Nanobody variants against Cell Wall Hydrolase

Target, Cell Wall Hydrolase: MSTPILATAADLDIMARTLWAEARGEGIPGMMAVAHVICERRRRRRWYGKSVPGFDDHTIAAVCRKEWQFSCWNAGDPNLPKLLAVDLSDRHFRRAMLVACAVVNGEAGYGDITQGSDHYYAMNTPIPKWARGRQHVVAIGRHLFFNDIP

Starting nanobody binder, numbered sequentially along its chain: QVQLQESGGGLVQAGSSLRLACAATGSLSSIDYVGWYRQAPGKQRGMVAIITTDGDALYADSVKGRFTISRDNAKNTVYLQMNSLKPEDTATYYCHALKFTYRGGVLSKTDYWGQGTQVTVSS

The two are predicted to dock like this:
């Protein structure tokens, strides 16, 4: 069971939008998996949430908005205008918000199903360079999760 | 506002079944999630099962295949069917409802809790 993470309302909003864009078709378990990767990156600190314009270092928001890490935030990504427009009338966004809050608060039953993963990629995309020659630790929905990527 | 009242708890033998009900006052249609949490003495309260207005359900690993959550919108009631009960299922079971809103652009969460119903499973 994970310990609660200090998070602002803005952290939760940005996290929920990231989960929505990355996993809205994956159900609660898929969103939980992505949420725990975000939290693991925050916990490890490294470059994951460092020097992100407009955000304090090593916050959940900084991790989500780190350039090149969650492509849904990149200019020109087809999900970007959608994730900026989505609101609580969308059932998948309500689901994303539930998961973000529960995972950040360390609620029992919303634990890390990724075995401490800090990387993942979608099965329907080309294998990333960092994943070549490595074994995923678990598959959840359409995503393959990897631990201890250098 | 929403008020929640649990029923159906009791003392049963291992292997038995129970059906918990959570009757709501106020509309559950405005609530994002309804579910069951449980807390045993000395333990953290934990999610058992949740269900959306669309019928999507999530279960804790410890109850998958044994418990089923369902929703009757006409009766404004959520049920937890608990089969193959084990002593480890002994706990106070709470009905929980959750609503998100934005107030002035800032995210807000509202939780509604029932008073709880005791389930005791003897070996």

All complexes described here are computed models, and the binding outcomes are predicted from them rather than measured.

Variant 1. L107D, in CDR3, lowers predicted affinity relative to the starting design, which remains the running best. Binder Leu107 lies against target Leu12 and Met97, whereas the aspartate variant cannot be placed reliably on the target. A carboxylate probably suits this nonpolar patch poorly, since burying a charge without a partner is costly.

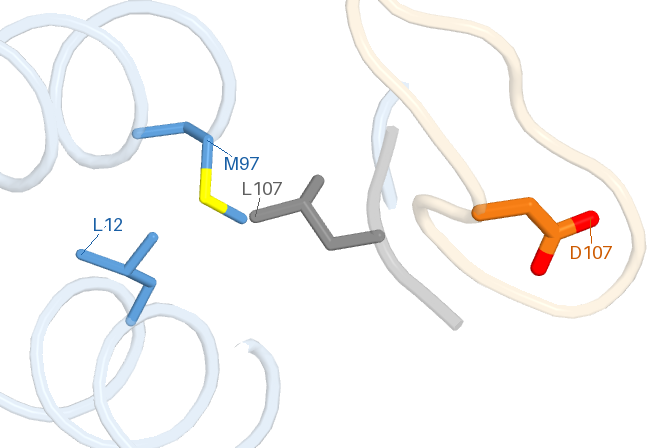
L107D laid onto the earlier pose, with the old side chain gray, the new one orange, and target Leu12 and Met97 blue. Throughout, dashed lines are the polar contacts of just the one model drawn; the text goes by what most predictions agree on, which may be fewer bonds.

Variant 2. With D56E+F100M+L107I, the modelled interface deteriorates sharply. In the running best, CDR2 Asp56 forms salt bridges with target Arg91 and Arg95, while CDR3 Phe100 nestles among target Leu88, Met97, Leu98 and Cys101. Each change preserves charge or hydrophobicity, yet no dependable binding mode emerges, suggesting that shape matters at one or more of these positions.

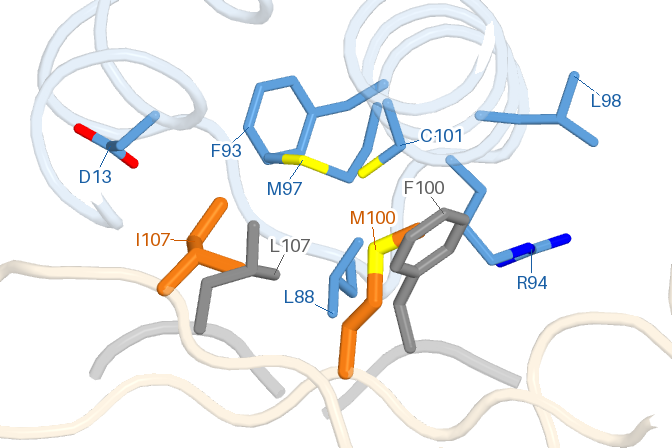
F100M and L107I near target Leu88, Phe93, Met97, Leu98 and Cys101.

Variant 3. L107W is expected to give a much weaker binder. Its position on the target is uncertain, so the tryptophan has no assignable contacts. The indole is hydrophobic, but may be too large and rigid for the space that leucine occupies beside target Leu12 and Met97.

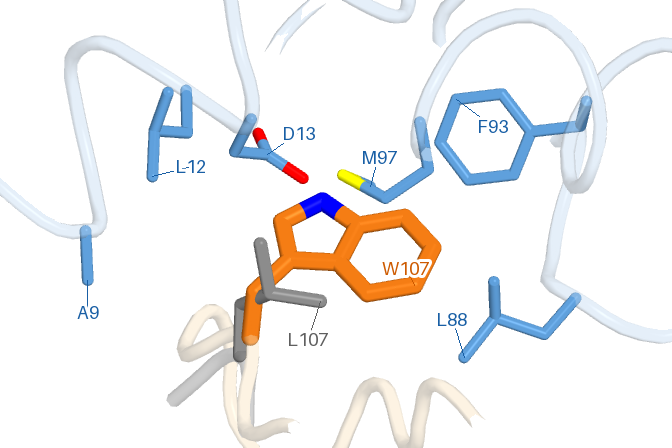
L107W overlaid on the earlier pose, with target Ala9, Leu12, Phe93 and Met97.

Variant 4. D54Y+D56L+L107F is predicted to destabilize the complex severely. CDR2 loses Asp54, which pairs with target Arg91, and Asp56, which pairs with target Arg91 and Arg95, while CDR3 exchanges leucine for a ring. No trustworthy arrangement results, and the lost charges, the added bulk or both could be responsible.

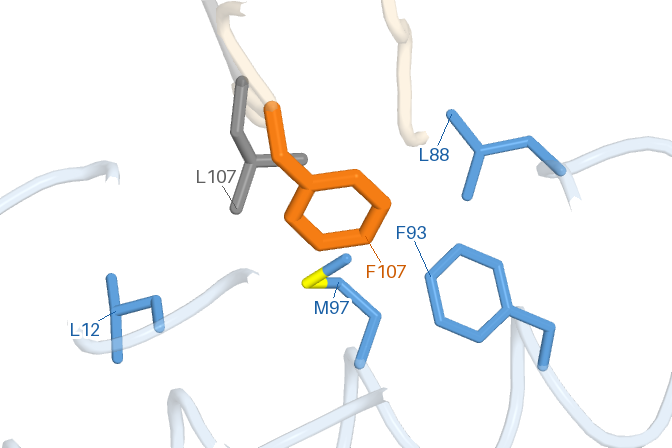
L107F superimposed on the earlier pose beside target Leu12, Leu88, Phe93 and Met97.

Variant 5. Predicted affinity is far lower for D32Q+T53F+Y102T. In the running best, CDR1 Asp32 forms a salt bridge with target Arg94, which CDR2 Thr53 only grazes. CDR3 Tyr102 hydrogen-bonds to target Asp13 and leans on target Leu88. Glutamine lacks the charge and threonine the reach for those roles, but without a credible docked structure the cause stays open.

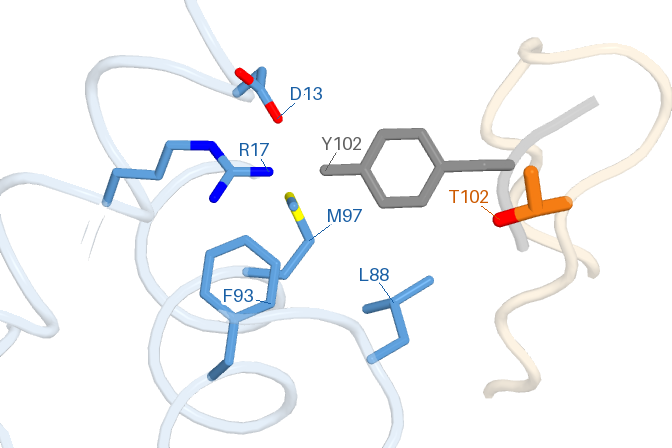
Y102T set onto the earlier pose, with target Asp13, Arg17 and Leu88.

Variant 6. The modelled interface deteriorates with Y33D+F100M+V106M, and the binder shifts. CDR1 Tyr33 rests against target Arg94 and Leu98; the aspartate instead pairs with target Arg95, which binder Asp56 releases. In CDR3, Met100 touches target Arg94 and Leu98 but gives up Leu88, Met97 and Cys101, and position 106 loses its faint contact with target Ala9. Binder Lys109 gains a salt bridge to target Glu107, while framework Met47 leaves target Tyr110. The new ion pairs apparently do not repay the lost packing.

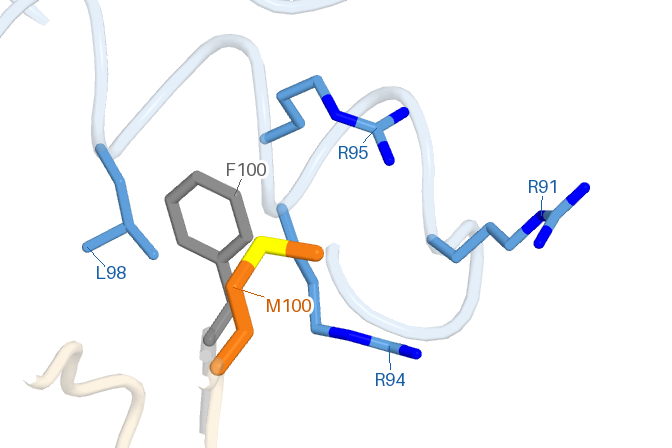
F100M with the old binder laid onto the new pose, near target Arg91, Arg94, Arg95 and Leu98.

Variant 7. I50E, in CDR2, is predicted to destabilize the complex greatly. Binder Ile50 only brushes target Ile28, Leu98 and Tyr110, yet the variant has no well-defined placement. These light contacts hardly explain so large an effect, though a charge may be unwelcome among such nonpolar neighbours.

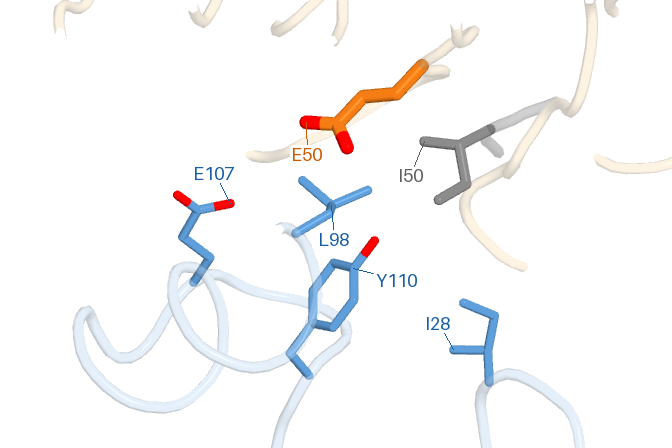
I50E with target Ile28, Leu98, Glu107 and Tyr110.

Variant 8. A far weaker binder is expected from L98V+L107W+K109F, all in CDR3. In the running best, binder Leu98 skims the target's own Leu98, and binder Lys109 lies along target Cys101. The new contacts are unresolved. Because L107W is very damaging alone, the result says little about the other two changes.

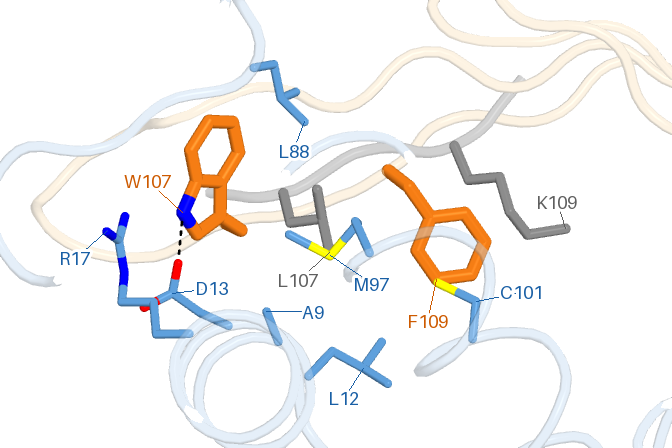
L107W and K109F near target Leu12, Arg17, Met97 and Cys101.

Variant 9. For D32Y+D56Q+F100V, predicted affinity is much lower. The binder loses acidic partners for target Arg91, Arg94 and Arg95, and valine is probably too short to span the patch covered by binder Phe100. The model settles on no convincing complex, and the effects cannot be separated.

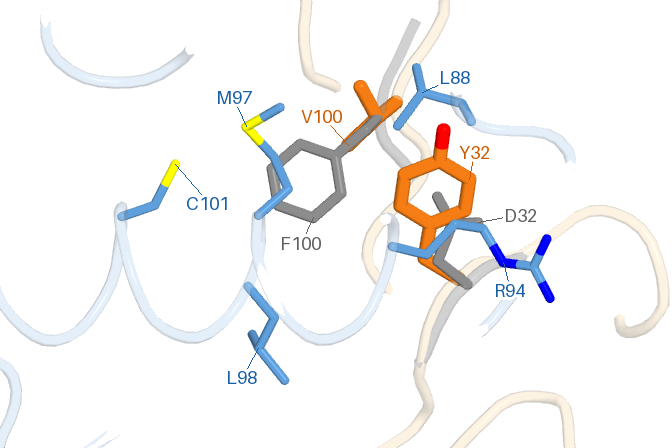
F100V and D32Y laid over the earlier pose, with target Leu88, Arg94, Met97 and Leu98.

Variant 10. D56R makes the modelled interface deteriorate drastically. An acid that pairs with target Arg91 and Arg95 becomes a long, positively charged side chain. Repulsion from those arginines is a plausible cause, although the variant's geometry is too uncertain to show it.

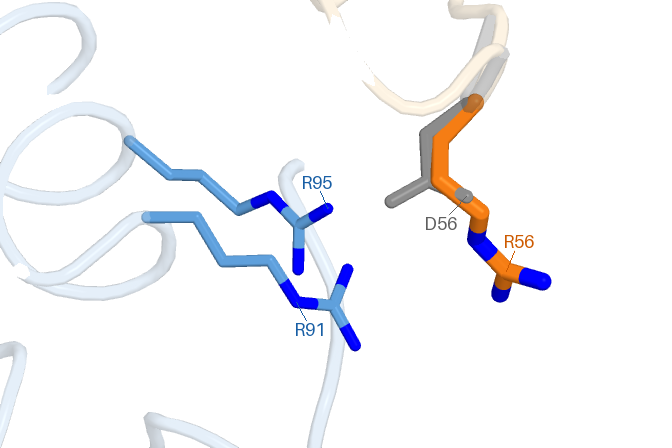
D56R overlaid on the earlier pose beside target Arg91 and Arg95.

Variant 11. L107F alone is predicted to destabilize the complex strongly. The leucine's contacts with target Leu12 and Met97 give way to an ill-defined binding mode. As with tryptophan, hydrophobicity is not enough, and the site appears to prefer the size and shape of leucine.

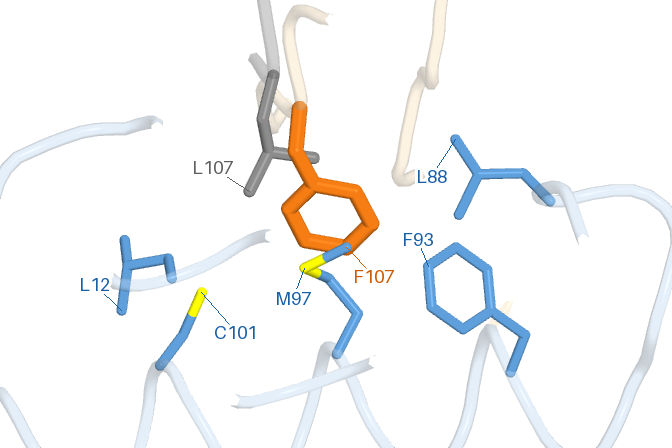
L107F placed on the earlier pose among target Leu12, Leu88, Phe93, Met97 and Cys101.

Variant 12. The F100L variant is expected to be a much weaker binder. Leucine keeps the position nonpolar, but no reliable fit to the target is found. The broad face of phenylalanine may be needed to reach target Leu88, Met97, Leu98 and Cys101 at once.

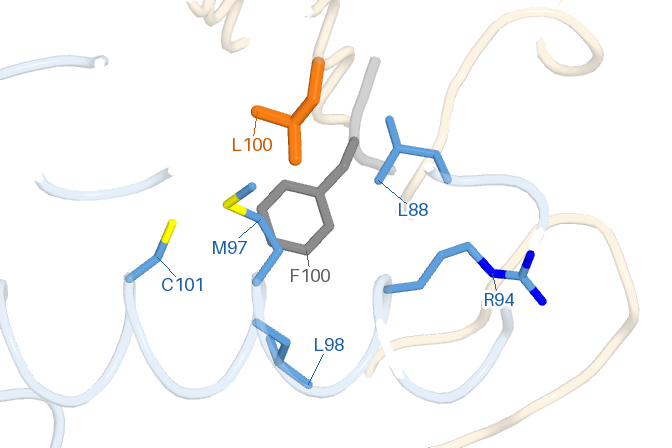
F100L with target Leu88, Arg94, Met97, Leu98 and Cys101.

Variant 13. Y102D gives far lower predicted affinity. It removes the ring that meets target Leu88 and the hydroxyl available to target Asp13, leaving the binder's orientation in doubt. Besides losing these contacts, the change would probably bring two carboxylates close together.

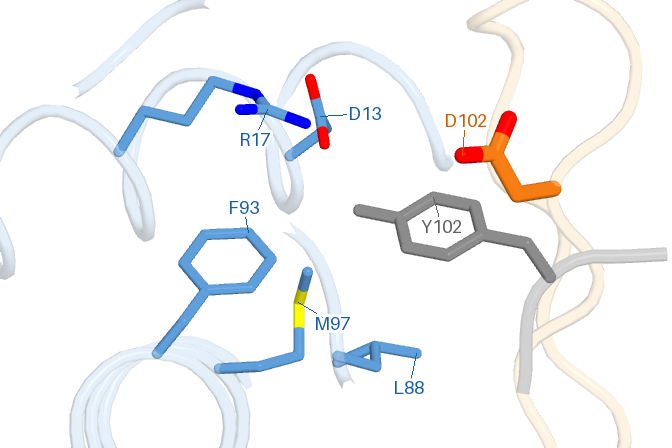
Y102D near target Asp13, Arg17 and Leu88.

Variant 14. With T53D+L58R+F100V, the modelled interface deteriorates badly. CDR2 Leu58 sits against target Ile28 and Tyr110 in the running best, a largely nonpolar setting that arginine may not suit. Binder position 100 also loses its ring and position 53 gains a charge, and with no secure placement the blame cannot be assigned.

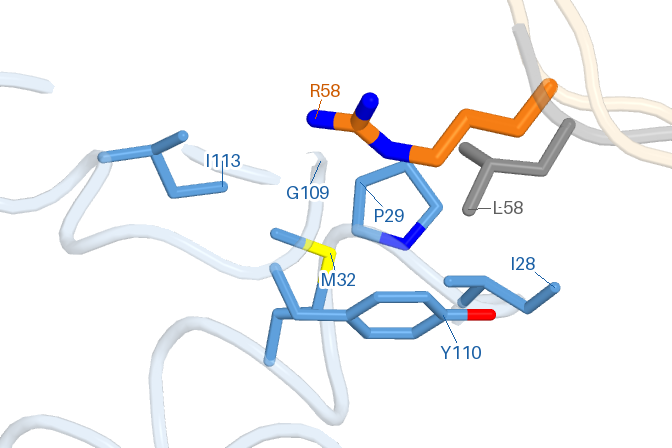
L58R with target Ile28, Pro29, Met32 and Tyr110.

Variant 15. Y33W+F100K+Y102W is expected to yield a far weaker binder, so the starting design is still the running best. Two contacting tyrosines grow into indoles, and lysine brings a charge to the hydrophobic site of binder Phe100. Either crowding or charge burial could be at fault, as the new contacts cannot be established.

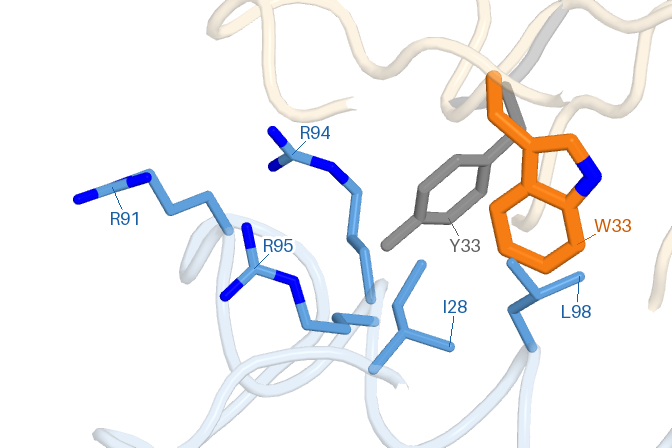
Y33W superimposed on the earlier pose near target Ile28, Arg94, Arg95 and Leu98.

Variant 16. T52D+T53S+D56Y, all in CDR2, is predicted to stabilize the complex greatly. Binder Thr52 has no lasting contact, whereas Asp52 forms a salt bridge with target Arg95. Binder Ser53 turns a glancing contact with target Arg94 into a hydrogen bond. Binder Tyr56 gives up the aspartate's salt bridges and lies against target Ile28 and Arg95. Elsewhere, framework Gln44 gains a hydrogen bond to the backbone of target Gly106, and binder Asp54 loses its salt bridge with target Arg91. Moving the acid to position 52 plausibly keeps the target's Arg95 paired while freeing position 56 for packing, though no single change can take the credit. All three are carried forward as the running best.

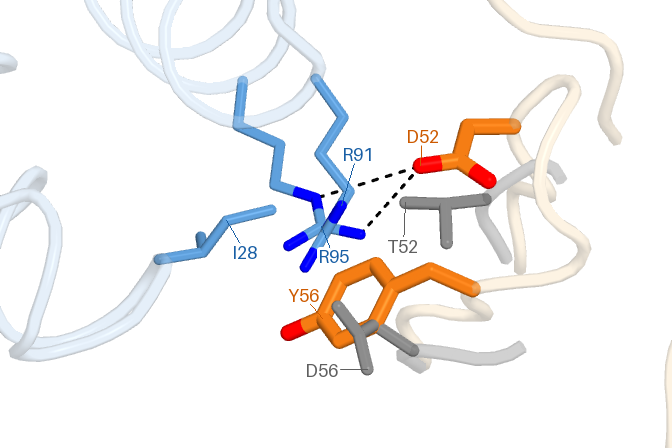
D56Y and T52D with target Ile28, Arg91 and Arg95.

Variant 17. Y33T+Y56G+F100Y has lower predicted affinity than the running best and is not kept. Before these changes, binder Tyr33 contacts target Arg94, Arg95 and Leu98 and hydrogen-bonds to the Arg95 backbone; threonine retains only the Leu98 contact. Binder Gly56 scarcely reaches target Ile28 and Arg95, and in a shifted pose binder Tyr100 meets target Leu98, Cys101 and Ala102. Binder Tyr37 and Ile50 gain contacts with target Ala108 and Tyr110, respectively, but binder Gln44 and Met47 lose hydrogen bonds to the target backbone, and binder Asp32 loses packing against target Arg94. Removing two rings may contribute, as may the added hydroxyl.

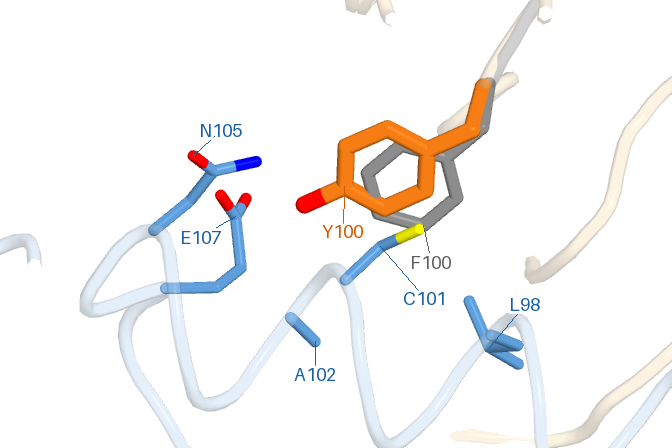
F100Y with the old binder set onto the new pose, beside target Leu98, Cys101 and Ala102.

Variant 18. With Y33F, the modelled interface improves, and the change joins the running best. Binder Phe33 keeps the packing against target Arg94, Arg95 and Leu98 without the backbone hydrogen bond, and binder Leu58 gains contact with target Pro29. The ring seems to be the useful part, while the hydroxyl may cost more to bury than its bond returns.

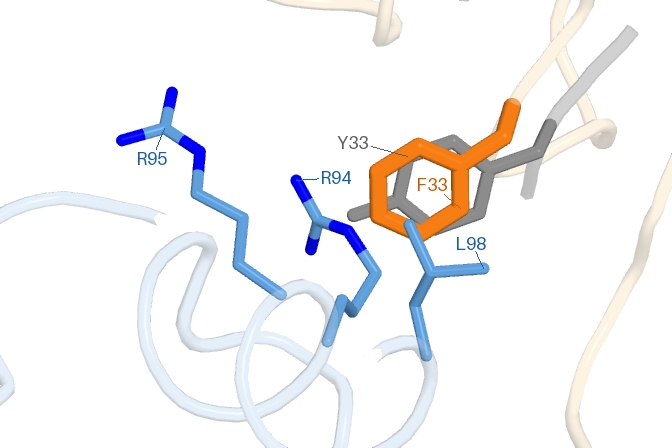
Y33F with target Arg94, Arg95 and Leu98.

The best design overall carries Y33F+T52D+T53S+D56Y and is expected to be a far stronger binder than the starting design.

Final sequence: QVQLQESGGGLVQAGSSLRLACAATGSLSSIDFVGWYRQAPGKQRGMVAIIDSDGYALYADSVKGRFTISRDNAKNTVYLQMNSLKPEDTATYYCHALKFTYRGGVLSKTDYWGQGTQVTVSS

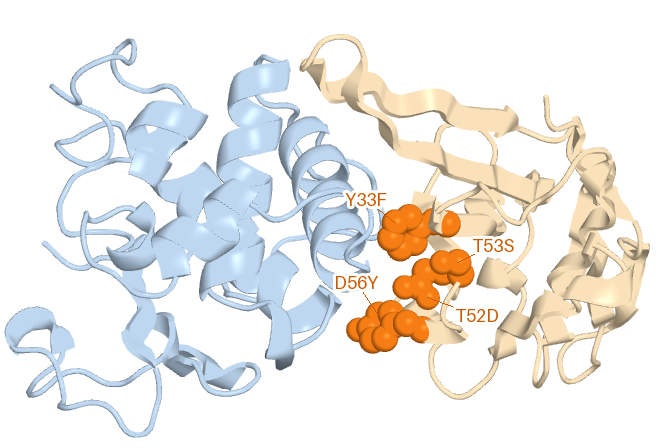
The whole final complex, with the target pale blue, the binder pale orange and the side chains that differ from the start as orange spheres.

The predictions favor a closely fitted, largely nonpolar CDR3 contact surface. Binder Phe100 covers target Leu88, Met97, Leu98 and Cys101, binder Leu107 meets target Leu12 and Met97, and binder Tyr102 offers a ring to target Leu88 and a hydrogen bond to target Asp13.

Around the target's arginines, they favor acids combined with aromatic rings. Binder Asp32, Asp54 and the small, polar Ser53 engage target Arg94, while binder Asp52 pairs with target Arg95, against which binder Phe33 and Tyr56 both rest. Binder Leu58 adds nonpolar contact with target Ile28 and Pro29, and framework Tyr37, Gln44 and Met47 hold the target loop from Gly106 to Tyr110.

Single changes indicate what to avoid in the binder if predicted affinity is to be kept: an acid at position 50, 102 or 107, arginine at 56, a bulky aromatic at 107, and leucine in place of the ring at 100.